# Side-chain replacements in a minibinder against a bacterial ester cyclase

The binder covers a surface of a bacterial ester cyclase built from β-strands, adjoining loops and small parts of helices. An aromatic ring and several valines and threonines form a largely nonpolar patch, bordered by acidic side chains. The binder, a 75-residue miniprotein, meets it with its first two helices and the loop between them. All structures and outcomes here come from computational prediction, and none has been measured in a laboratory.

Target sequence: MTLKTIATRWIEEIWRPGDLATFFELHAAQFADRSPSDRPADREAYRQSILDLYAAFPDFFTVIDDLVCDEAAGKAAIRWTATGTHQGAFMGIEPTGRVITFHGIEIIRVVEDRIVERWGEWDGLVIYAQLTSSDALR

Starting binder: SEEREEYERFARRVHRRAEVFVPEALVEILRIFFRNRGLSPADYAPDGGEGFESDDEALRHMARLFREEARRRRQ

Predicted starting complex, target first:
């Protein structure tokens, strides 16, 4: 697989309910999450965080906005936009039914067709504001 | 073209889950795809997109078609 194909599959395919095969195909056993927030940095904690996000937003869906590959370093940077309908507790907020949209950037490092590291940031303040703000302020 | 192939891959992803989305979410997913790429949704609508007065009209039409196809496949 190419670095571009791995990065594309990573963003587009690991968010399927009950499809753990793709997750384990793409992530090395020694995978380290370098942006874990308050989670453990291991592969299982990252897998669980994806499931938790999908539980809060069952229709969670991502669109790749930009993809930059550095083949020599084995790194890809992905800028993405996601949409989800708030149907489970998230950030301490009970379901609101709101459709929210938010952005993020991921960087992954790939060795022998497996993701070994990730760094990721998303616009958490914008997410929180959408979940808590009045519709009149949107 | 690469843009057309990218749309077709995206459309297959949307199609597999079209009935999971609330209608507003599906329109928004489509809007995000086209806006962030600088593409016109009318160019990708079935029948070549003639007669749409706005991108929003084209997006809503496309969203309806995705939902209709998903219902047909379940039957």
């Amino acid at each position: 697989m190419t670095l571009k194909t791995i990065a594309t599959r990573w963003i587009e395919e690991i968010w399927r309910p009950g499809d753990l095969a793709t997750f384990f195909e793409l992530h090395a056993a020694q995978f380290a999450d370098r942006s874990p927030s308050d989670r453990p940095a291991d592969r299982e904690a990252y897998r669980q965080s994806i499931l938790d996000l999908y539980a809060a937003f069952p229709d969670f869906f991502t669109v790749i906005d930009d993809l930059v590959c550095d083949e020599a370093a084995g790194k890809a940077a992905i800028r993405w936009t996601a949409t989800g309908t708030h149907q489970g507790a998230f950030m301490g907020i009970e379901p609101t039914g709101r459709v929210i949209t938010f952005h993020g950037i991921e960087i992954i490092r790939v060795v022998e067709d497996r993701i070994v590291e990730r760094w990721g940031e998303w616009d958490g303040l914008v997410i929180y504001a959408q979940l808590t703000s009045s519709d009149a302020l949107r | 073209s690469e843009e057309r192939e990218e749309y077709e891959r995206f459309a297959r992803r949307v199609h597999r889950r079209a009935e999971v989305f609330v209608p507003e979410a599906l329109v928004e997913i489509l809007r995000i795809f086209f806006r962030n790429r600088g593409l016109s949704p009318a160019d990708y609508a079935p029948d070549g997109g003639e007669g749409f007065e706005s991108d929003d009209e084209a997006l809503r039409h496309m969203a309806r078609l995705f939902r209709e196809e998903a219902r047909r496949r379940r039957q």

Each mutant is made from, and compared with, the best design so far, called the parent.

## 1. E24D and E28D

In the binder's second helix, Glu24 rests on target Val99, while Glu28 grazes target Thr83 and Thr101. With both shortened to aspartate, the mutant is inferior by the score. Asp24 has no steady contact, and binder Asn36 stops packing against target Asp65. Charge is conserved, so lost reach is the likely cause.

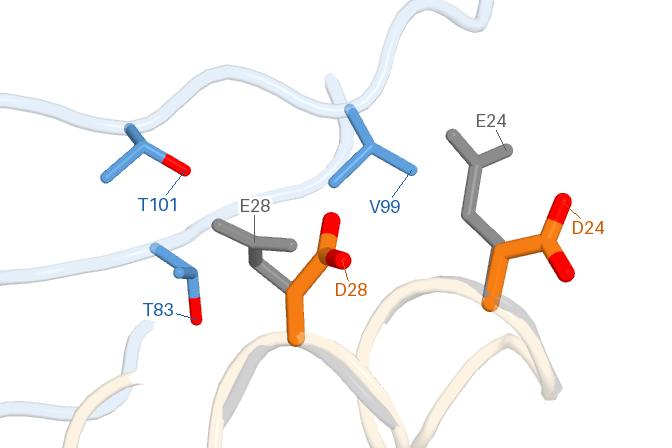
E24D and E28D near target Thr83, Val99 and Thr101, with old side chains gray, new ones orange and target residues blue. These views use one predicted model apiece and draw its polar contacts as dashes; the text counts only contacts that most of the models share.

## 2. R13L, F21S and I32Y

Arg13, in the first helix, forms a salt bridge with target Glu12, lies against Phe61 and hydrogen-bonds to Thr62. The binder's loop residue Phe21 covers target Asp59 and Phe61, and its Ile32 meets target Val63 and Thr81. The predicted effect is strongly negative, and no reliable binding arrangement emerges. Leucine cannot reproduce arginine's polar bonds, though any of the replacements could be responsible.

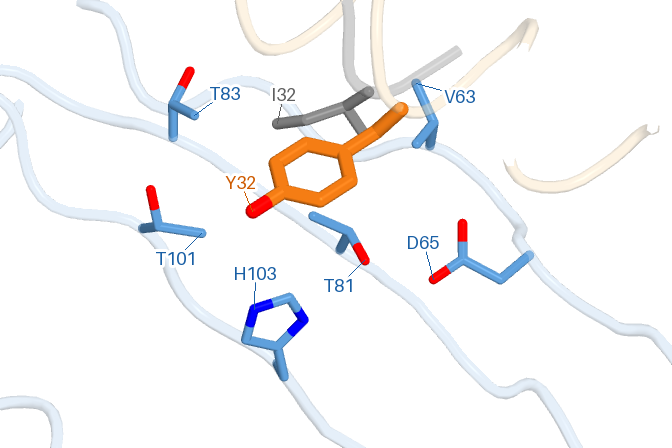
I32Y beside target Val63, Asp65 and Thr81.

## 3. F21Y, N36L and R37N

Binder Phe21, on target Asp59 and Phe61, gains a hydroxyl. The other replacements remove second-helix hydrogen bonders: Asn36 engages target Asp65 and Thr81, and Arg37 the backbone of target Ile64. Together they are predicted to destabilize the complex greatly. The binder's placement becomes uncertain, perhaps because this helix loses its polar attachments.

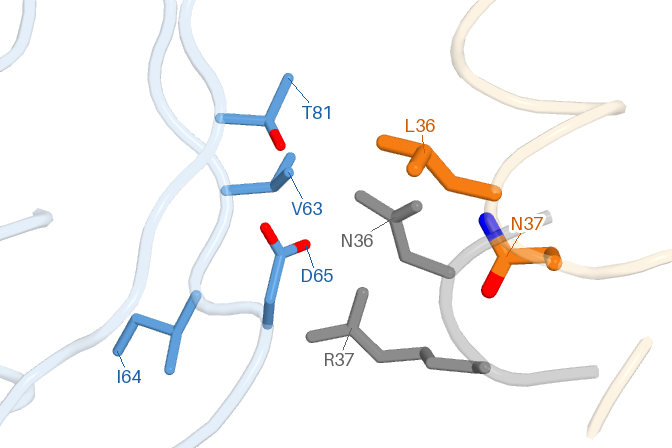
N36L and R37N near target Ile64, Asp65 and Thr81.

## 4. I29V and I32T

Two second-helix isoleucines shrink: Ile29, on target Phe61 and Thr83, and Ile32, on target Val63 and Thr81. Superior by the score, this mutant becomes the parent. Both new residues keep those partners, and binder Val22 gains a backbone hydrogen bond to target Asp59. Smaller β-branched side chains may let the binder settle more comfortably.

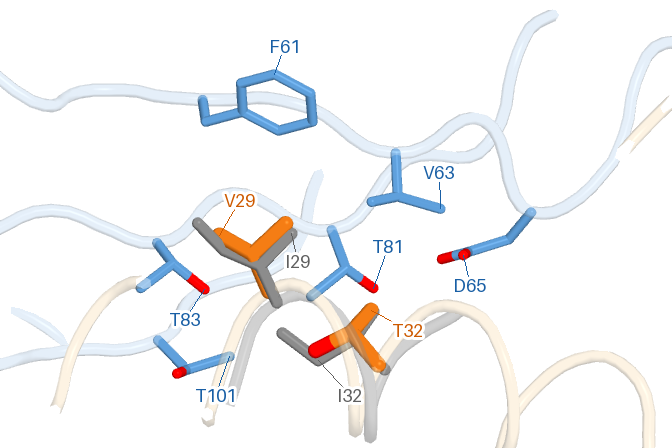
I29V and I32T against target Phe61, Val63, Thr81 and Thr83.

## 5. F21S and V22A

In the binder's loop, Phe21 covers target Asp59 and Phe61, while Val22 contacts target Thr85 and bonds to Asp59 through its backbone. Trimming both has a large negative predicted effect. Ser21 and Ala22 only brush the target, suggesting that the loop needs nonpolar bulk.

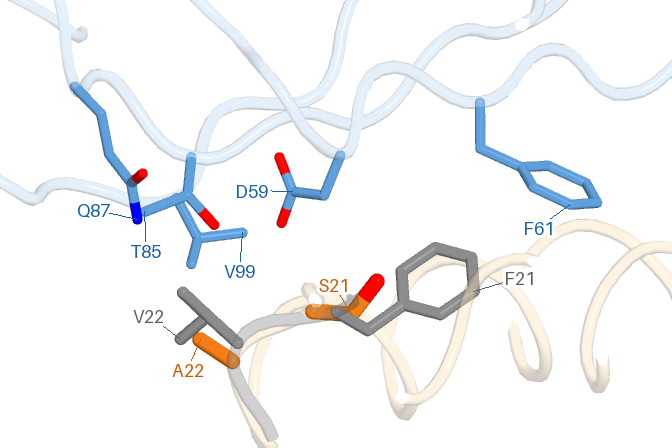
F21S and V22A near target Asp59, Phe61 and Thr85.

## 6. R13Q, V29I and R37H

Binder Arg13 bonds to target Glu12 and Thr62, and Arg37 to the backbone of target Ile64. Val29, on target Phe61 and Thr83, reverts to isoleucine. The result is far inferior by the score. Gln13 hydrogen-bonds to target Arg16 and Ile29 packs as before, but both arginines' bonds and the Val22 backbone bond disappear. Glutamine and histidine probably lack the necessary length and charge.

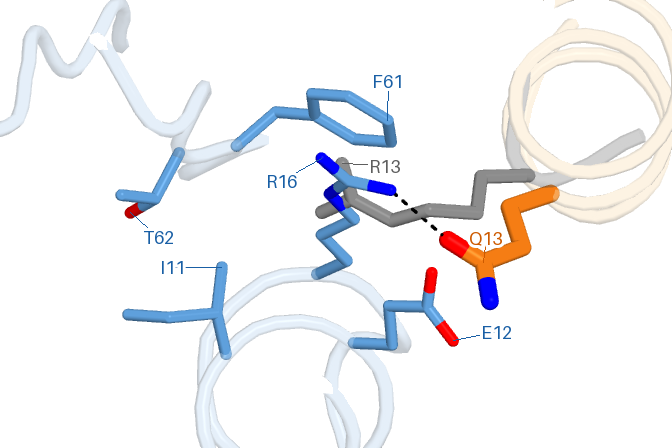
R13Q among target Glu12, Arg16, Phe61 and Thr62.

## 7. R13Q, A25L and N36L

In the parent, Arg13 pairs with target Glu12, Ala25 sits on target Val99, and Asn36 hydrogen-bonds to target Asp65. Replacing them is predicted to destabilize the complex severely. No dependable pose remains, plausibly because both helices lose polar anchors at once.

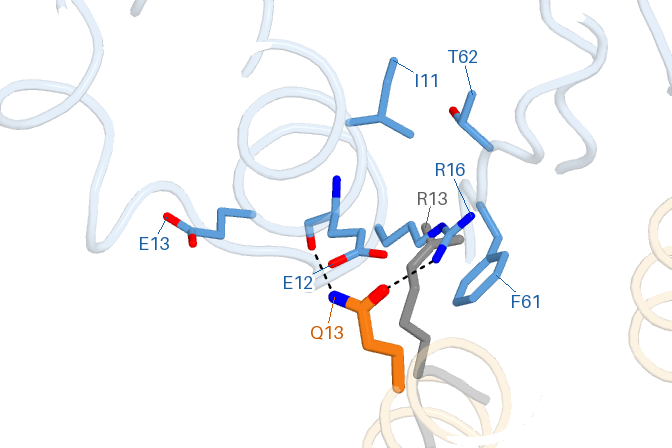
R13Q with target Glu12, Phe61 and Thr62.

## 8. R9K, F21E and E24D

Binder Arg9 only skims target Glu12, whereas Phe21 lies on target Asp59 and Phe61, and Glu24 on target Val99. The predicted effect is sharply negative, and the binder cannot be placed with confidence. Glu21 would bring a carboxylate beside target Asp59, a likely source of repulsion.

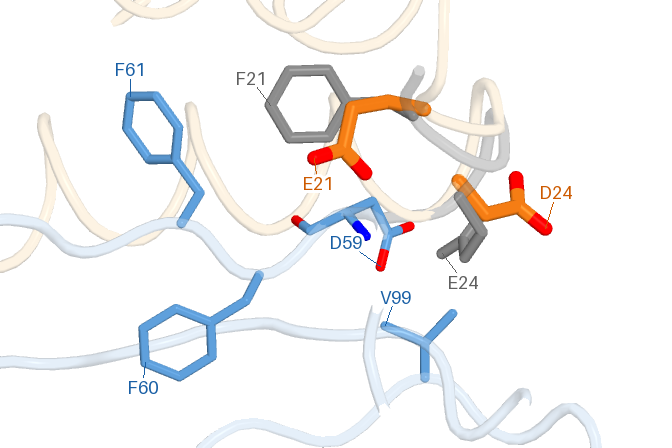
F21E and E24D, overlaid on the parent's pose, near target Asp59, Phe61 and Val99.

## 9. V20L, A25E and P46D

Val20 in the first helix touches target Asp59, Ala25 touches target Val99, and the binder's loop residue Pro46 has no lasting contact. By the score, the mutant is much inferior. Its position is unresolved; one possibility is that a charged glutamate fits poorly where alanine meets valine.

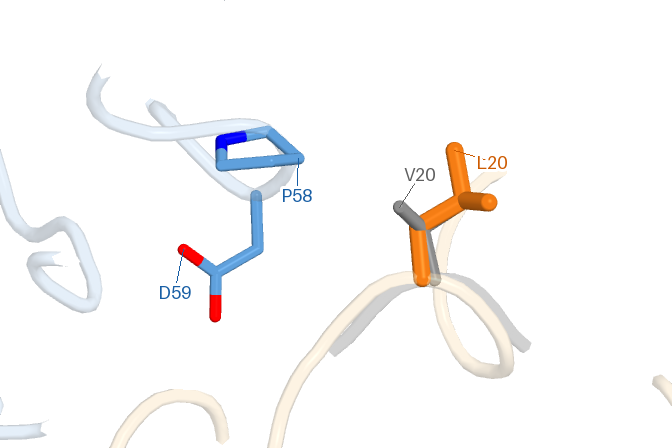
V20L, overlaid on the parent's pose, beside target Pro58 and Asp59.

## 10. R9N, F10M and R16E

Along the first helix, Arg9 grazes target Glu12, Phe10 meets target Phe61, and binder Arg16 lies near the target's own Arg16. The replacements are predicted to destabilize the complex substantially. Met10 keeps its partner and the like-charge pairing ends, but binder Arg13 loses its salt bridge and its bond to the target Thr62 backbone. That disruption may outweigh a new salt bridge between binder Glu2 and target Lys4.

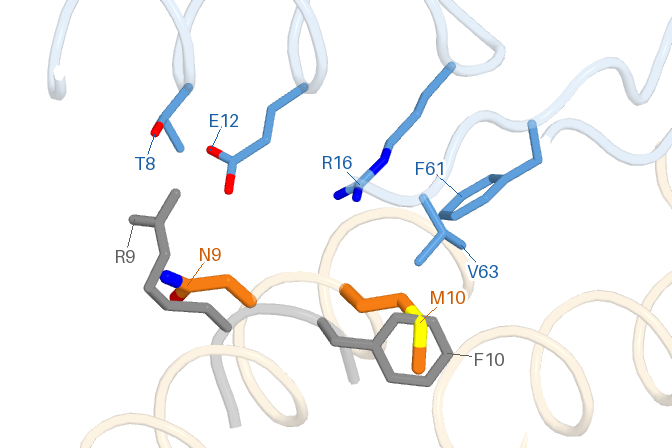
R9N and F10M near target Glu12, Arg16 and Phe61.

## 11. F21K and E24L

Binder Phe21, against target Asp59 and Phe61, becomes lysine, and Glu24, against target Val99, becomes leucine. A strongly negative predicted effect follows, with no convincing docking. Lysine could pair with the aspartate, but probably substitutes poorly for a ring against the target's phenylalanine.

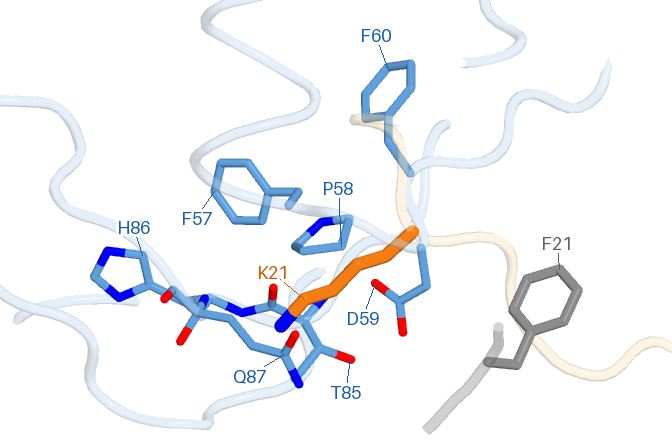
F21K, overlaid on the parent's pose, near target Asp59, Thr85 and Gln87.

## 12. F10Q and R17I

In the first helix, Phe10 contacts target Phe61, while Arg17 leans on target Pro17 and hydrogen-bonds to the backbone of Pro58 and Phe60. This mutant is far inferior by the score and adopts no trustworthy pose. Lost aromatic packing and isoleucine's inability to form side-chain hydrogen bonds may both contribute.

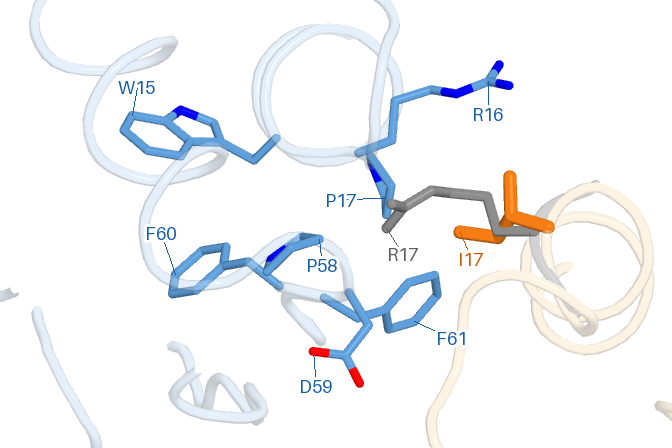
R17I near target Pro17, Pro58, Phe60 and Phe61.

## 13. E19P, F21M and N36S

Binder Glu19 has no steady partner, Phe21 covers target Asp59 and Phe61, and Asn36 bonds to target Asp65. The combination is predicted to stabilize the complex and is carried forward. Met21 retains contact with target Phe61, which binder Arg17 now also touches, and Ser36 keeps the hydrogen bond. Pro19 stays off the target, and the Val22 backbone bond is lost. Preserving a nonpolar residue at 21 and a donor at 36 probably helps, but the gain cannot be assigned to one replacement.

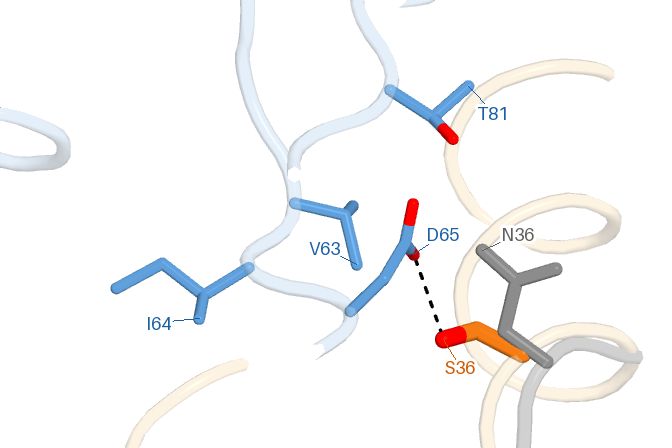
N36S beside target Asp65 and Thr81.

## 14. R13H, F33Y and S36P

Binder Arg13 bonds to target Glu12 and Thr62, Phe33 brushes target Val63, and Ser36 bonds to target Asp65. The predicted effect is negative. His13 still packs but makes neither polar bond, Tyr33 remains marginal, Pro36 disengages, and binder Thr32 comes off target Val63. Besides removing a donor, proline may distort the second helix.

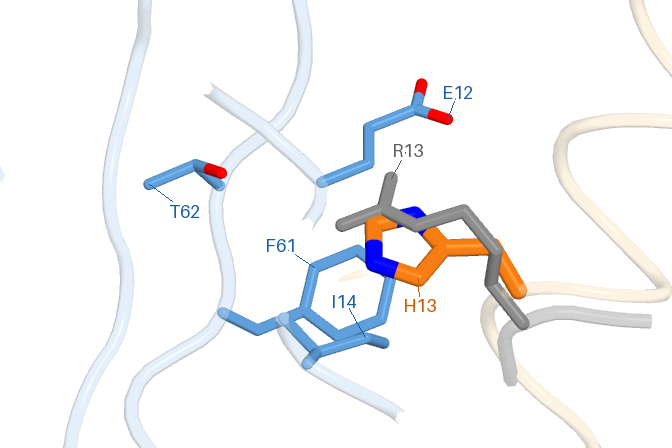
R13H near target Glu12, Phe61 and Thr62.

## 15. A25I and F33Y

In the second helix, Ala25 rests on target Val99 and Phe33 lightly touches target Val63. Enlarging both gives a mutant inferior by the score. Ile25 adds contacts with target Asp59, Thr83 and Gly84, while Tyr33 changes little. The contacts do not explain the decline, although crowding is possible.

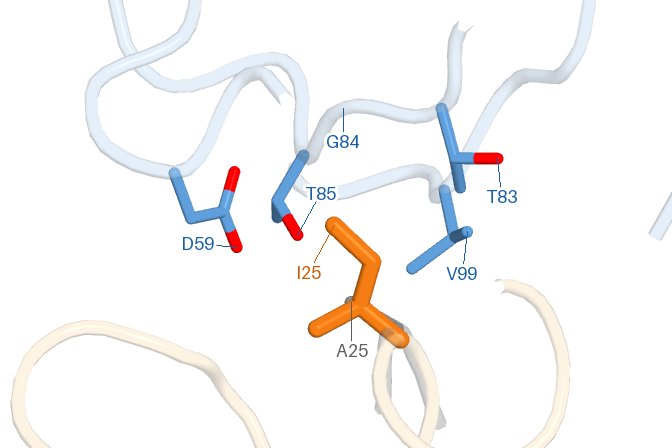
A25I among target Asp59, Thr83, Gly84 and Val99.

## 16. R17Y, E28L and R37W

Binder Arg17 and Arg37 hydrogen-bond to the target backbone at Pro58 and Ile64, respectively, and Glu28 lies on target Val99. These replacements are predicted to destabilize the complex markedly. Tyr17 meets target Arg16 and Phe61, Leu28 shifts to target Thr83, and Trp37 makes only glancing contact. Losing both backbone bonds, along with packing by binder Val14 and Val22, is the likely cost.

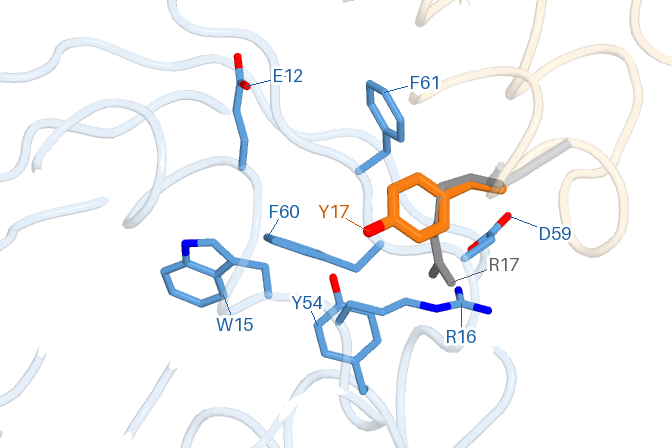
R17Y near target Arg16, Tyr54 and Phe61.

## 17. R13W, E24L and F33I

The parent's Arg13 bonds to target Glu12 and Thr62, its Glu24 contacts target Val99, and its Phe33 skims target Val63. The predicted effect is heavily negative, leaving the binding mode undefined. Tryptophan cannot form the salt bridge and may be too bulky, although its effect is not isolated.

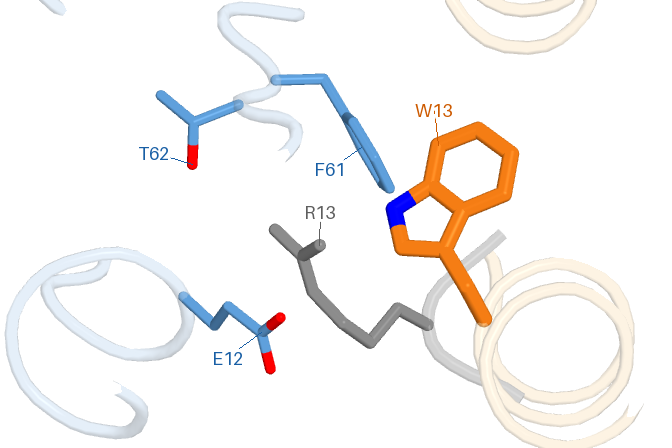
R13W, overlaid on the parent's pose, beside target Glu12, Phe61 and Thr62.

## 18. E6D, E53A and R71E

Binder Glu6 in the first helix, Glu53 in a loop and Arg71 in the third helix all lack steady target contacts. The mutant is superior by the score and replaces the parent. The new residues also stay clear of the target, so direct contacts offer no explanation.

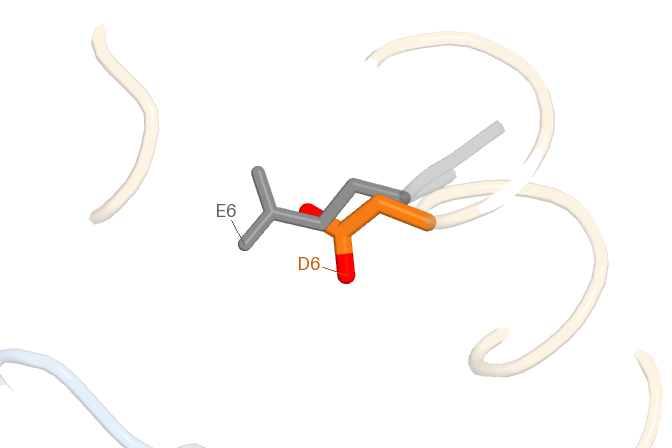
E6D, with no target residue close enough to draw.

## 19. R17Y and S36R

Binder Arg17 now hydrogen-bonds to target Tyr54 and lies on Phe61, while Ser36 bonds to target Asp65. The pair of replacements is predicted to destabilize the complex greatly. Arg36 forms a salt bridge with target Asp65 but approaches target Arg79. Tyr17 packs against target Arg16 and Phe61 without the hydrogen bond, and binder Val14 and Val20 lose their packing. Val14 also disengages in mutant 16, suggesting that tyrosine displaces the first helix.

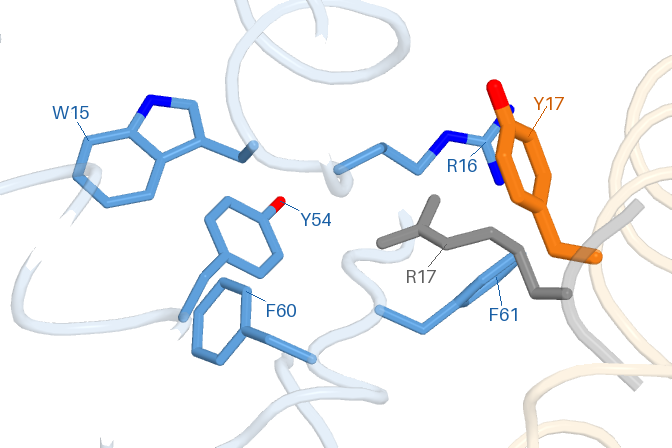
R17Y beside target Trp15, Arg16, Tyr54 and Phe61.

## The final design and what the predictions favor

Mutant 18 is the best design, far superior to the start by the score and with a confidently predicted interface. It carries E6D, E19P, F21M, I29V, I32T, N36S, E53A and R71E.

Final binder: SEEREDYERFARRVHRRAPVMVPEALVEVLRTFFRSRGLSPADYAPDGGEGFASDDEALRHMARLFREEAERRRQ

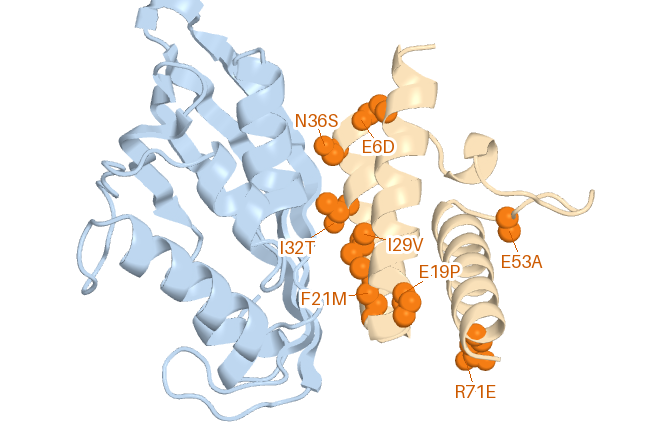
The final complex, with the target pale blue, the binder pale orange and side chains that differ from the start as orange spheres.

The predictions favor enclosing target Phe61 with binder Phe10, Val14, Met21 and Val29, flanked by Arg13 and Arg17. Position 21 suits methionine or phenylalanine, beside a valine at 22. Against the target's strands, compact residues do best: Ala25, Val29 and Thr32, with glutamates at 24 and 28 reaching target Val99.

Around this core, the favored polar links run from binder Arg13 to target Glu12 and Thr62, from Arg17 to target Tyr54 or nearby backbone, from Arg37 to the target Ile64 backbone, and from a small neutral donor at 36 to target Asp65. The predictions disfavor replacing those three arginines, placing polar or charged residues at 21, and enlarging Ala25. Because every mutant combines replacements, each of these single-position preferences remains an inference.